Scientist: How does an antibody grip a site that mixes greasy aromatic rings, charged side chains and loops with polar backbone? The target is an alcohol dehydrogenase from Actinomycetota, possibly just one domain, and the binder is an Fv, numbered sequentially along each chain.

Target: MRSDQRLCTRNGCREEARVALTFQYANSVIWVDHLSDERRPQVYEFCEIHWNRFAPPTGWTLEDRRRTVVLPFVHRLAG

Starting Fv: VH: EVQLVESGGGLVQPGGSLRLSCAASGYTFTDYVIHWVRQAPGKGLEWVGMIRPSDSYTRFNPNFKDRFTISADTSKNTAYLQMNSLRAEDTAVYYCATKEGYIFSLTYWGQGTLVTVSS VL: DIQMTQSPSSLSASVGDRVTITCKSSQSVYFEALQKNLLAWYQQKPGKAPKLLIYWASKLQSGVPSRFSGSGSGTDFTLTISSLQPEDFATYYCQQTNRFPGTFGQGTKVEIK

Here is the predicted structure of the unmutated complex.
């Protein structure tokens, strides 16, 4: 139902949320994730339209974690 | 207190190379992006590029991408601007700067180091 | 690149005058995710590094006198000095950081008569 839809965070937007953005201020990186099971207060959730317009501010980077491939048996341990 | 100190400026001939240093103190070096900004004599400010010291990720103003590189040594709390193939128009005071928290503007600046490219 | 155009290029004013400097961007500097205009104002005195005065278009940086204020949104911004003081002799720059690369205005030189 439309009343149950998870809407874009952009003020006044009625489109369905598609993408989660988390600002990691210490390193000036914006994590881009799939929507989590629960909406969280410090996570911005954009519809496709606002996501397609989105660009990080100067000095910030995007880290798109939706496309990360997890290899089950290969990782490098820190000593 | 946060402190940034640039060094390594000087006179260099066209086509030459120079490495500038930005020594940081008073904060956790790997927590904040270091920016380089330059100012030609009597001119305005121009953003050169940045490095995120935690993973050495860099971005450059396209005007400098092929000639300048930025690196950092986290053991020395120092960022570097390597300038190659220098031209007379690269003559400028070079500043390093960083920001505080979630403001998107440069809060802390060094005093700058002068690079003069002259034959 | 977003072009930042300041007006005027220079001005002369007396102590106590109200001074207004404008900055116009070629594209909006409104960052929708945080609902903030990513526009800063800097003061630079000869031989010194720039000093941040205003961020988010209108927020006063810590330690900056309250005679400084910023206003505007989108593409049109103003720095106001409500009562000019002798120490306000400097060049002022706006900067946007909404779009890569962050760009500065060409500067406005304020001279005290």
């Amino acid at each position: 139902m439309r009343s149950d839809q998870r809407l874009c965070t952009r003020n006044g937007c009625r489109e369905e949320a598609r993408v989660a953005l988390t600002f990691q201020y210490a390193n000036s990186v914006i994590w881009v994730d799939h929507l989590s099971d629960e909406r969280r207060p410090q996570v911005y959730e954009f519809c496709e339209i606002h996501w397609n317009r989105f660009a990080p501010p100067t000095g910030w980077t995007l880290e798109d974690r939706r496309r990360t491939v997890v290899l089950p048996f290969v990782h490098r341990l820190a000593g | 207190e946060v402190q940034l100190v640039e060094s390594g400026g000087g006179l260099v001939q066209p086509g030459g190379s120079l490495r500038l240093s930005c020594a940081a103190s008073g904060y956790t070096f790997t927590d904040y992006v270091i920016h380089w900004v330059r100012q030609a004599p009597g001119k305005g400010l121009e953003w050169v590029g940045m490095i995120r010291p935690s993973d050495s990720y860099t971005r450059f103003n396209p005007n400098f991408k092929d000639r300048f590189t930025i690196s950092a040594d986290t053991s020395k709390n120092t960022a570097y601007l390597q300038m190659n193939s220098l031209r007379a128009e690269d003559t400028a005071v070079y500043y390093c700067a960083t920001k505080e928290g979630y403001i998107f503007s440069l809060t802390y600046w060094g005093q700058g180091t002068l690079v003069t490219v002259s034959s | 690149d977003i072009q930042m155009t300041q007006s005027p290029s220079s001005l002369s004013a007396s102590v106590g005058d109200r001074v207004t400097i404008t900055c116009k961007s070629s594209q909006s500097v409104y960052f929708e995710a945080l609902q903030k205009n990513l526009l800063a104002w800097y003061q630079q005195k000869p031989g010194k590094a720039p000093k941040l005065l205003i961020y988010w278009a209108s927020k006063l940086q810590s330690g900056v006198p309250s005679r400084f204020s910023g206003s505007g949104s989108g593409t049109d911004f103003t720095l106001t000095i409500s009562s000019l003081q002798p120490e306000d002799f400097a060049t002022y720059y706006c900067q946007q950081t909404n779009r890569f690369p962050g760009t500065f205005g060409q500067g406005t030189k304020v001279e005290i008569k």

Colleague: The structures and binding effects are all computed estimates, which only experiments could confirm. The starting Fv has no reliable placement on the target, so its contacts are unknown.

Scientist: Tell me if heavy-chain Y32D+Y57K, in CDR-H1 and CDR-H2, compromises binding.

Colleague: No, predicted binding is about the same. Trading both rings for charges leaves the placement uncertain, and the parent sequence stays.

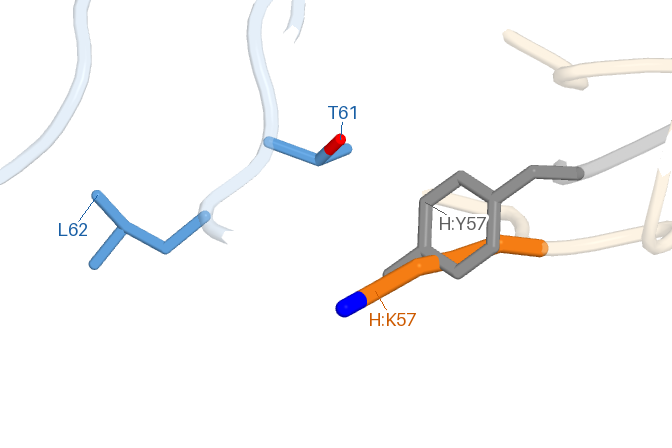
Heavy-chain Y57K near target Thr61 and Leu62, with the old side chain gray, the new one orange and target residues blue. Only one of the repeated predictions is pictured each time, with dashes for its possible hydrogen bonds; the description keeps to bonds found in a majority of the models.

Scientist: Does heavy-chain T30I+M50V, in CDR-H1 and CDR-H2, with light-chain R99K in CDR-L3, retain, exceed or fall short of the parent's binding?

Colleague: It falls short in the prediction and is dropped. There is still no dependable interface to explain why.

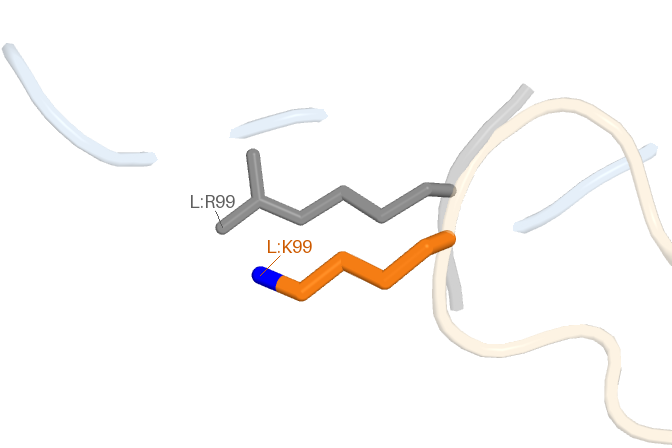
Light-chain R99K, with no target residue close enough to draw.

Scientist: Would heavy-chain Y102M in CDR-H3, with light-chain A33V+Q35E+G102F across CDR-L1 and CDR-L3, make the binder better?

Colleague: Probably not; modelled binding looks worse, so the parent stays. With four mutations and no settled placement, I can't assign blame.

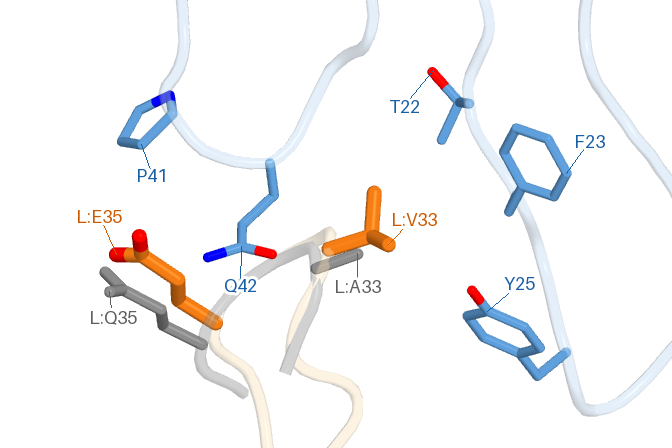
Light-chain A33V+Q35E near target Phe23, Tyr25 and Gln42, with the old binder laid onto the new pose.

Scientist: Hypothetically, would heavy-chain Y32R with light-chain E32D+A33V, all in the CDR1 loops, make binding worse or better?

Colleague: Better, by prediction, and this candidate becomes the parent sequence. A defined interface appears. Light-chain Asp32 forms a salt bridge with target Arg10, and light-chain Val33 nestles among target Phe23, Tyr44, Phe46 and Phe54. Heavy-chain Arg32 only grazes target Ala26. A charge pair beside a nonpolar contact plausibly anchors CDR-L1, though no mutation can take sole credit.

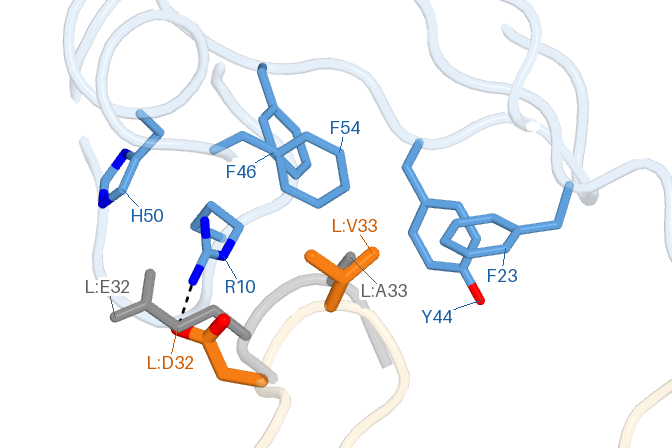
Light-chain E32D+A33V with target Arg10, Phe23, Tyr44, Phe46 and Phe54.

Scientist: Take heavy-chain K99R+Y102R with light-chain L34F+T97L. In CDR-H3, Lys99 hydrogen-bonds to target Ser28 and rests on Trp60, while Tyr102 meets target Tyr25. Light-chain Leu34 touches target Phe23 and Tyr44, and light-chain Thr97 lies against target Thr58, bonded backbone to backbone. Would this be an affinity-maturing change?

Colleague: Yes, predicted affinity matures, and all four carry forward. Heavy-chain Arg99 keeps lysine's contacts and adds a hydrogen bond to the backbone of target Tyr25. The other three keep their partners. Arginine's extra hydrogen-bond donors may help, as may light-chain Phe34's ring against the target's aromatics, but their effects aren't separated.

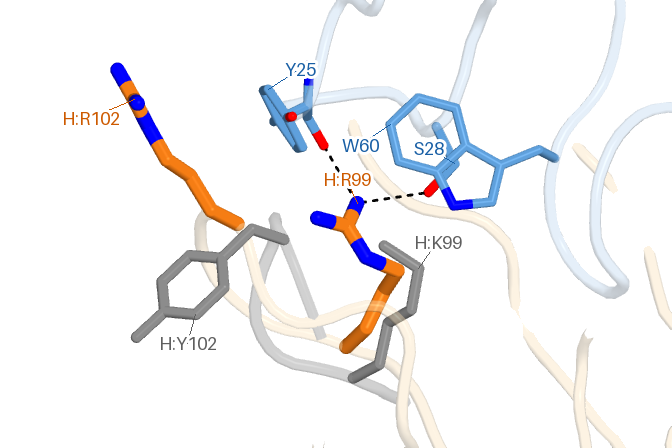
Heavy-chain K99R+Y102R with target Tyr25, Ser28 and Trp60.

Scientist: Consider heavy-chain D31V+G101Y+R102W with light-chain F34Y. Heavy-chain Asp31 shares a backbone hydrogen bond with target Asn27, and in CDR-H3, Gly101 brushes target Tyr25 while Arg102 leans on it. Light-chain Phe34 contacts target Phe23 and Tyr44. Tell me if this compromises binding.

Colleague: Yes, predicted binding is severely compromised, and the candidate is discarded. It has no trustworthy placement. Three positions gain bulk beside the target's rings, so crowding is one possible cause.

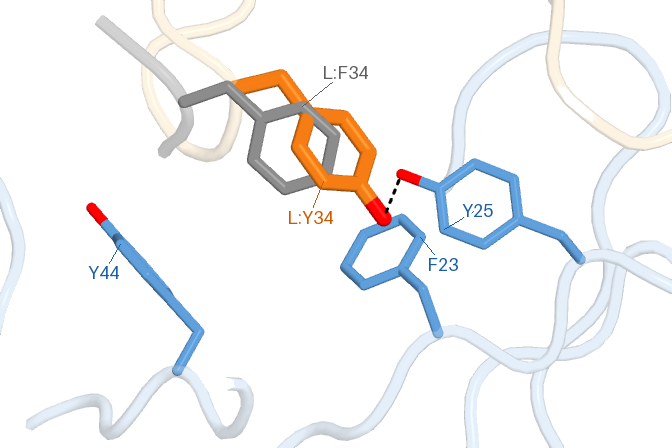
Light-chain F34Y with target Phe23, Tyr25 and Tyr44.

Scientist: What about heavy-chain R32H+R99E+F104A with light-chain V33M? Heavy-chain Arg32 skims target Ala26 and Asn27, heavy-chain Arg99 bonds to target Tyr25 and Ser28, and heavy-chain Phe104 presses against target Phe23, Tyr25, Pro57 and Trp60. Light-chain Val33 sits in its aromatic cluster. Does this retain, exceed or fall short of the parent's binding?

Colleague: It falls far short in the prediction, with no clear docking, so the parent stays. Stripping a well-surrounded ring and replacing a hydrogen-bond donor with an acid both look costly, though neither is tested alone.

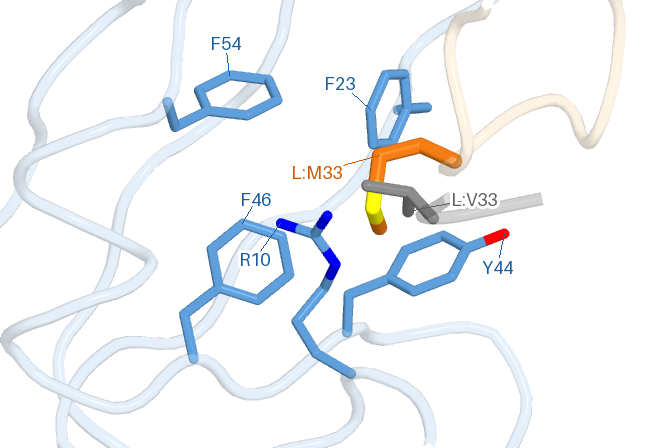
Light-chain V33M with target Phe23, Tyr44, Phe46 and Phe54.

Scientist: Would light-chain V33R alone make the binder better? The valine touches target Phe23, Tyr44, Phe46 and Phe54.

Colleague: Probably not; computed binding looks far worse, and valine stays. The placement becomes unreliable. I infer that this nonpolar cluster can't accommodate a long, charged side chain, and nearby target Arg10 may also repel it.

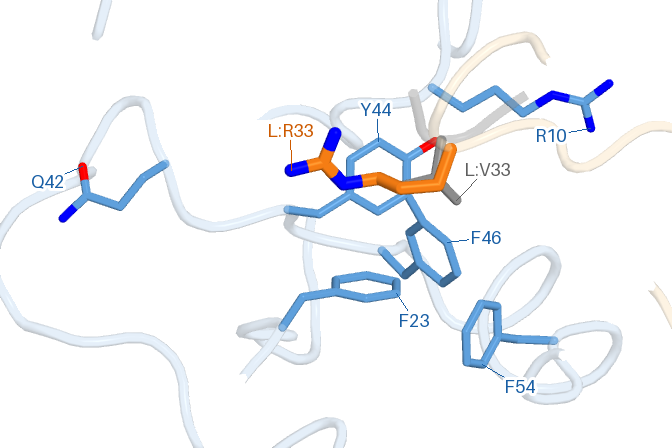
Light-chain V33R with target Arg10, Phe23, Tyr44, Phe46 and Phe54.

Scientist: Hypothetically, would heavy-chain G101E with light-chain F34L+L97T make binding worse or better? The glycine just reaches target Tyr25, the phenylalanine meets target Phe23 and Tyr44, and the leucine holds target Thr58.

Colleague: Worse, as modelled, so none is kept. Heavy-chain Glu101 now lies against target Tyr25, and both light-chain reversions keep their partners, so the contacts don't explain the loss. An acid against a ring may be unfavorable, or the smaller light-chain residues may bury less surface.

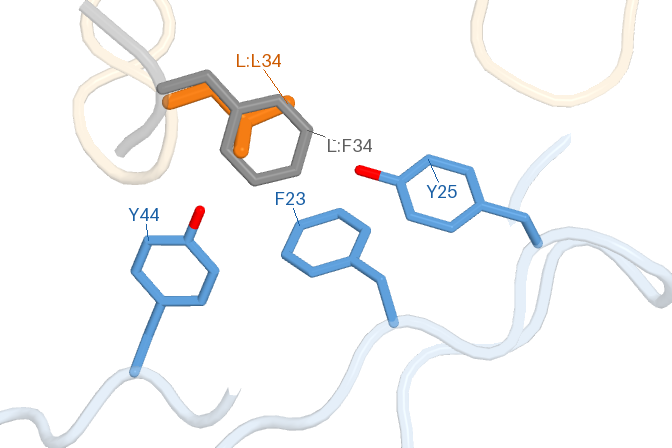
Light-chain F34L with target Phe23, Tyr25 and Tyr44.

Scientist: Would heavy-chain V33M+R52E+R99K count as affinity-maturing? This Val33, in CDR-H1, lightly touches target Asn27, Ser28 and Gly59. Arg52, in CDR-H2, lies across target Val29 and Thr61 and hydrogen-bonds to the latter. Arg99 engages target Tyr25, Ser28 and Trp60.

Colleague: No, predicted affinity erodes sharply, and the parent stays. No dependable complex remains. Both arginines donate hydrogen bonds in the parent, so replacing them together plausibly loosens the heavy chain's hold, though the larger methionine could contribute.

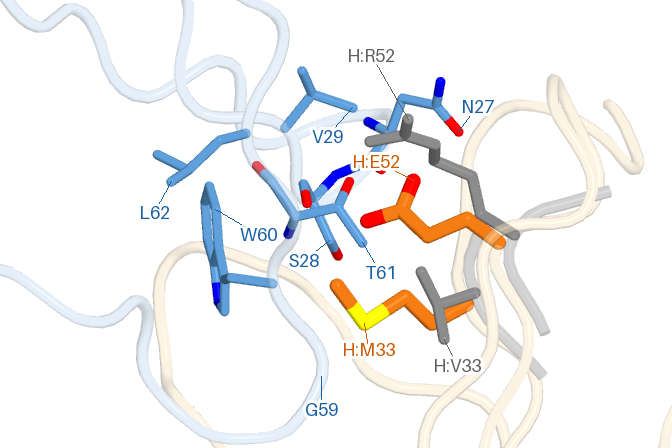
Heavy-chain V33M+R52E near target Asn27, Val29, Gly59 and Thr61, with the variant laid onto the earlier design's pose.

Scientist: Tell me if light-chain Q35E compromises binding. The glutamine makes only glancing contact with target Asn11.

Colleague: It doesn't; it strengthens predicted binding and joins the parent sequence. Glu35 settles against target Arg10 and Asn11 and hydrogen-bonds to the Asn11 backbone. Glutamate is nearly glutamine's shape, so its charge beside Arg10 is the likely benefit. The same mutation appears in an earlier losing candidate, where its companions or the different parent may mask its value.

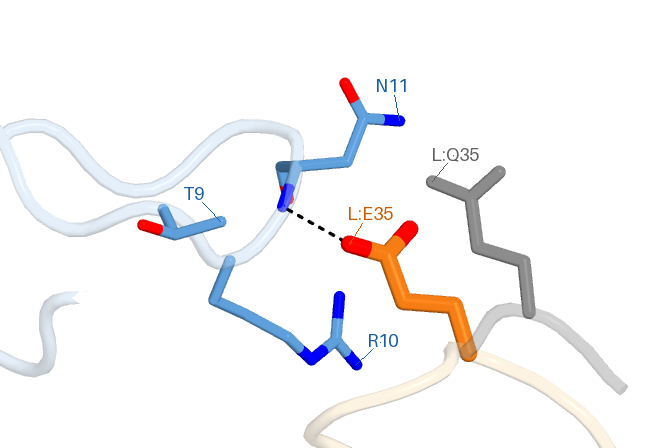
Light-chain Q35E with target Thr9, Arg10 and Asn11.

Scientist: Determine whether light-chain G102N retains, exceeds or falls short of the parent's binding. This CDR-L3 glycine hydrogen-bonds through its backbone to target Thr58.

Colleague: It is predicted to fall far short, losing any definite placement, so glycine stays. A side chain may obstruct the close approach to Thr58 or disfavor a backbone shape that glycine permits.

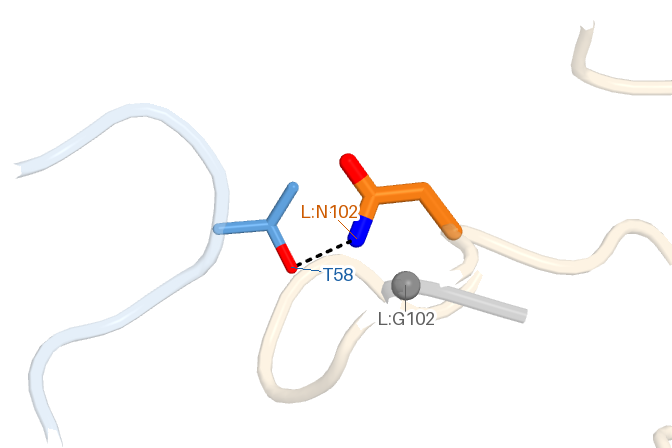
Light-chain G102N with target Thr58.

Scientist: Take heavy-chain R99Y+G101K with light-chain F31W+L97D. Heavy-chain Arg99 contacts target Tyr25, Ser28 and Trp60, and the nearby glycine grazes Tyr25. Light-chain Phe31 fits against target Phe23, Phe54 and Pro57, and light-chain Leu97 against target Thr58. Would this make the binder better?

Colleague: Probably not; expected binding looks far worse, and the candidate is dropped. Its docking is uncertain. Losing arginine's hydrogen bonds, enlarging a fitted ring or burying new charges could each be responsible.

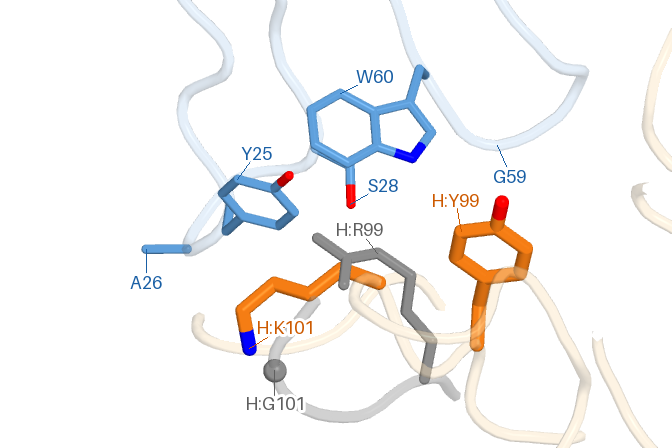
Heavy-chain R99Y+G101K with target Tyr25, Ser28 and Trp60.

Scientist: Hypothetically, would light-chain Y30L+V33A make binding worse or better? Tyr30 scarcely reaches target Arg10, while Val33 contacts target Phe23, Tyr44, Phe46 and Phe54.

Colleague: Better, by prediction, and both carry forward. Leu30 still only brushes target Arg10, and Ala33 keeps just target Phe23, so the contacts don't account for the gain. Perhaps smaller residues let CDR-L1 sit more comfortably. Valine, despite its many neighbors, appears dispensable here.

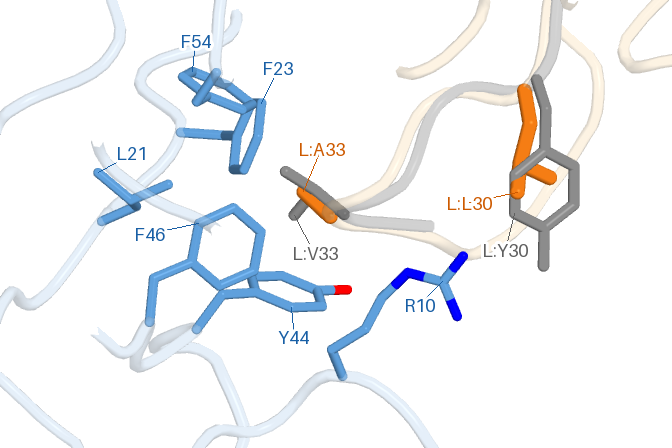
Light-chain Y30L+V33A with target Arg10, Phe23, Tyr44, Phe46 and Phe54.

Scientist: Would light-chain D32S+N98R be considered affinity-maturing? Asp32 now forms salt bridges with target Arg10 and Arg53, and Asn98, in CDR-L3, skims target Pro56 and Pro57.

Colleague: No, computed affinity erodes greatly, and the parent stays. Ser32 still touches target Arg10, but both salt bridges vanish, and light-chain Glu35 no longer rests against Arg10. Light-chain Arg98 gains a hydrogen bond to the backbone of target Ala55. The lost charge pairing probably outweighs that bond, although the new arginine may carry its own cost.

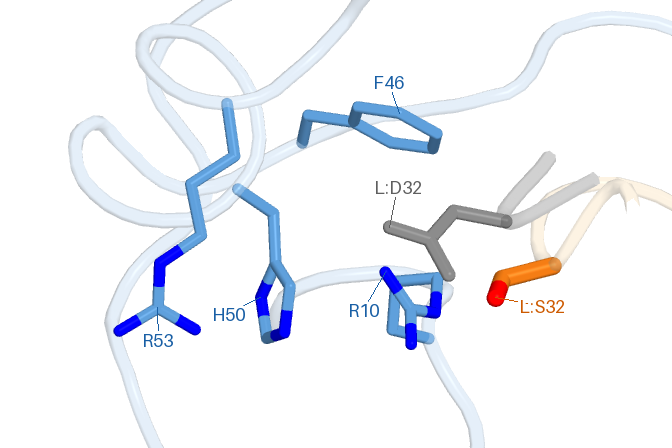
Light-chain D32S with target Arg10, Phe46, His50 and Arg53.

Scientist: Which design comes out best overall?

Colleague: The one reached with light-chain Y30L+V33A. Relative to the start, it carries heavy-chain Y32R+K99R+Y102R and light-chain Y30L+E32D+L34F+Q35E+T97L. Its predicted binding is far better, and its interface is modelled with confidence.

Its sequence is: VH: EVQLVESGGGLVQPGGSLRLSCAASGYTFTDRVIHWVRQAPGKGLEWVGMIRPSDSYTRFNPNFKDRFTISADTSKNTAYLQMNSLRAEDTAVYYCATREGRIFSLTYWGQGTLVTVSS VL: DIQMTQSPSSLSASVGDRVTITCKSSQSVLFDAFEKNLLAWYQQKPGKAPKLLIYWASKLQSGVPSRFSGSGSGTDFTLTISSLQPEDFATYYCQQLNRFPGTFGQGTKVEIK

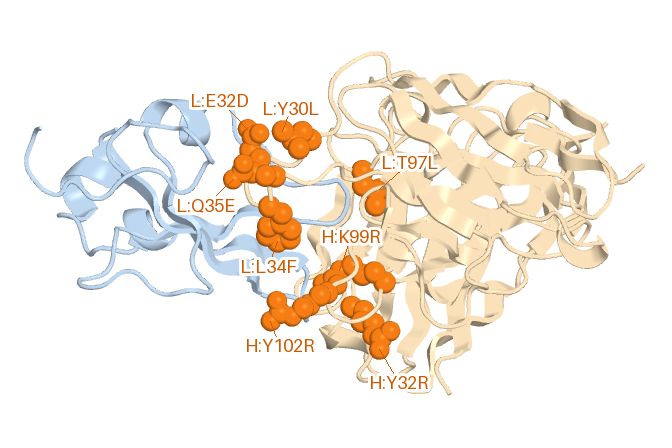
The whole final complex, with the target pale blue, the binder pale orange and side chains that differ from the start as orange spheres.

Scientist: So what does this target want from a binder?

Colleague: The predictions favor acids at light-chain positions 32 and 35. Both form salt bridges with target Arg10 in the best design, and Asp32 also reaches Arg53 on a target helix. Glu35 has the cleanest evidence, because it helps as a single mutation.

They also favor rings against the aromatic surface around target Phe23, supplied by light-chain Phe31 and Phe34 and heavy-chain Phe104, with a small nonpolar residue at light-chain 33. Heavy-chain Arg99 provides hydrogen bonds to target Tyr25 and Ser28, and heavy-chain Arg52 to target Thr61. CDR-L3 holds target Thr58 largely through backbone, including that of Leu97 and Gly102.

The clearest things to avoid are arginine at light-chain 33 and asparagine at light-chain 102, each very damaging to predicted binding on its own. Grouped mutations argue more tentatively against adding bulk or charge at heavy-chain 101, or giving up light-chain Asp32 or heavy-chain Arg52, Arg99 or Phe104.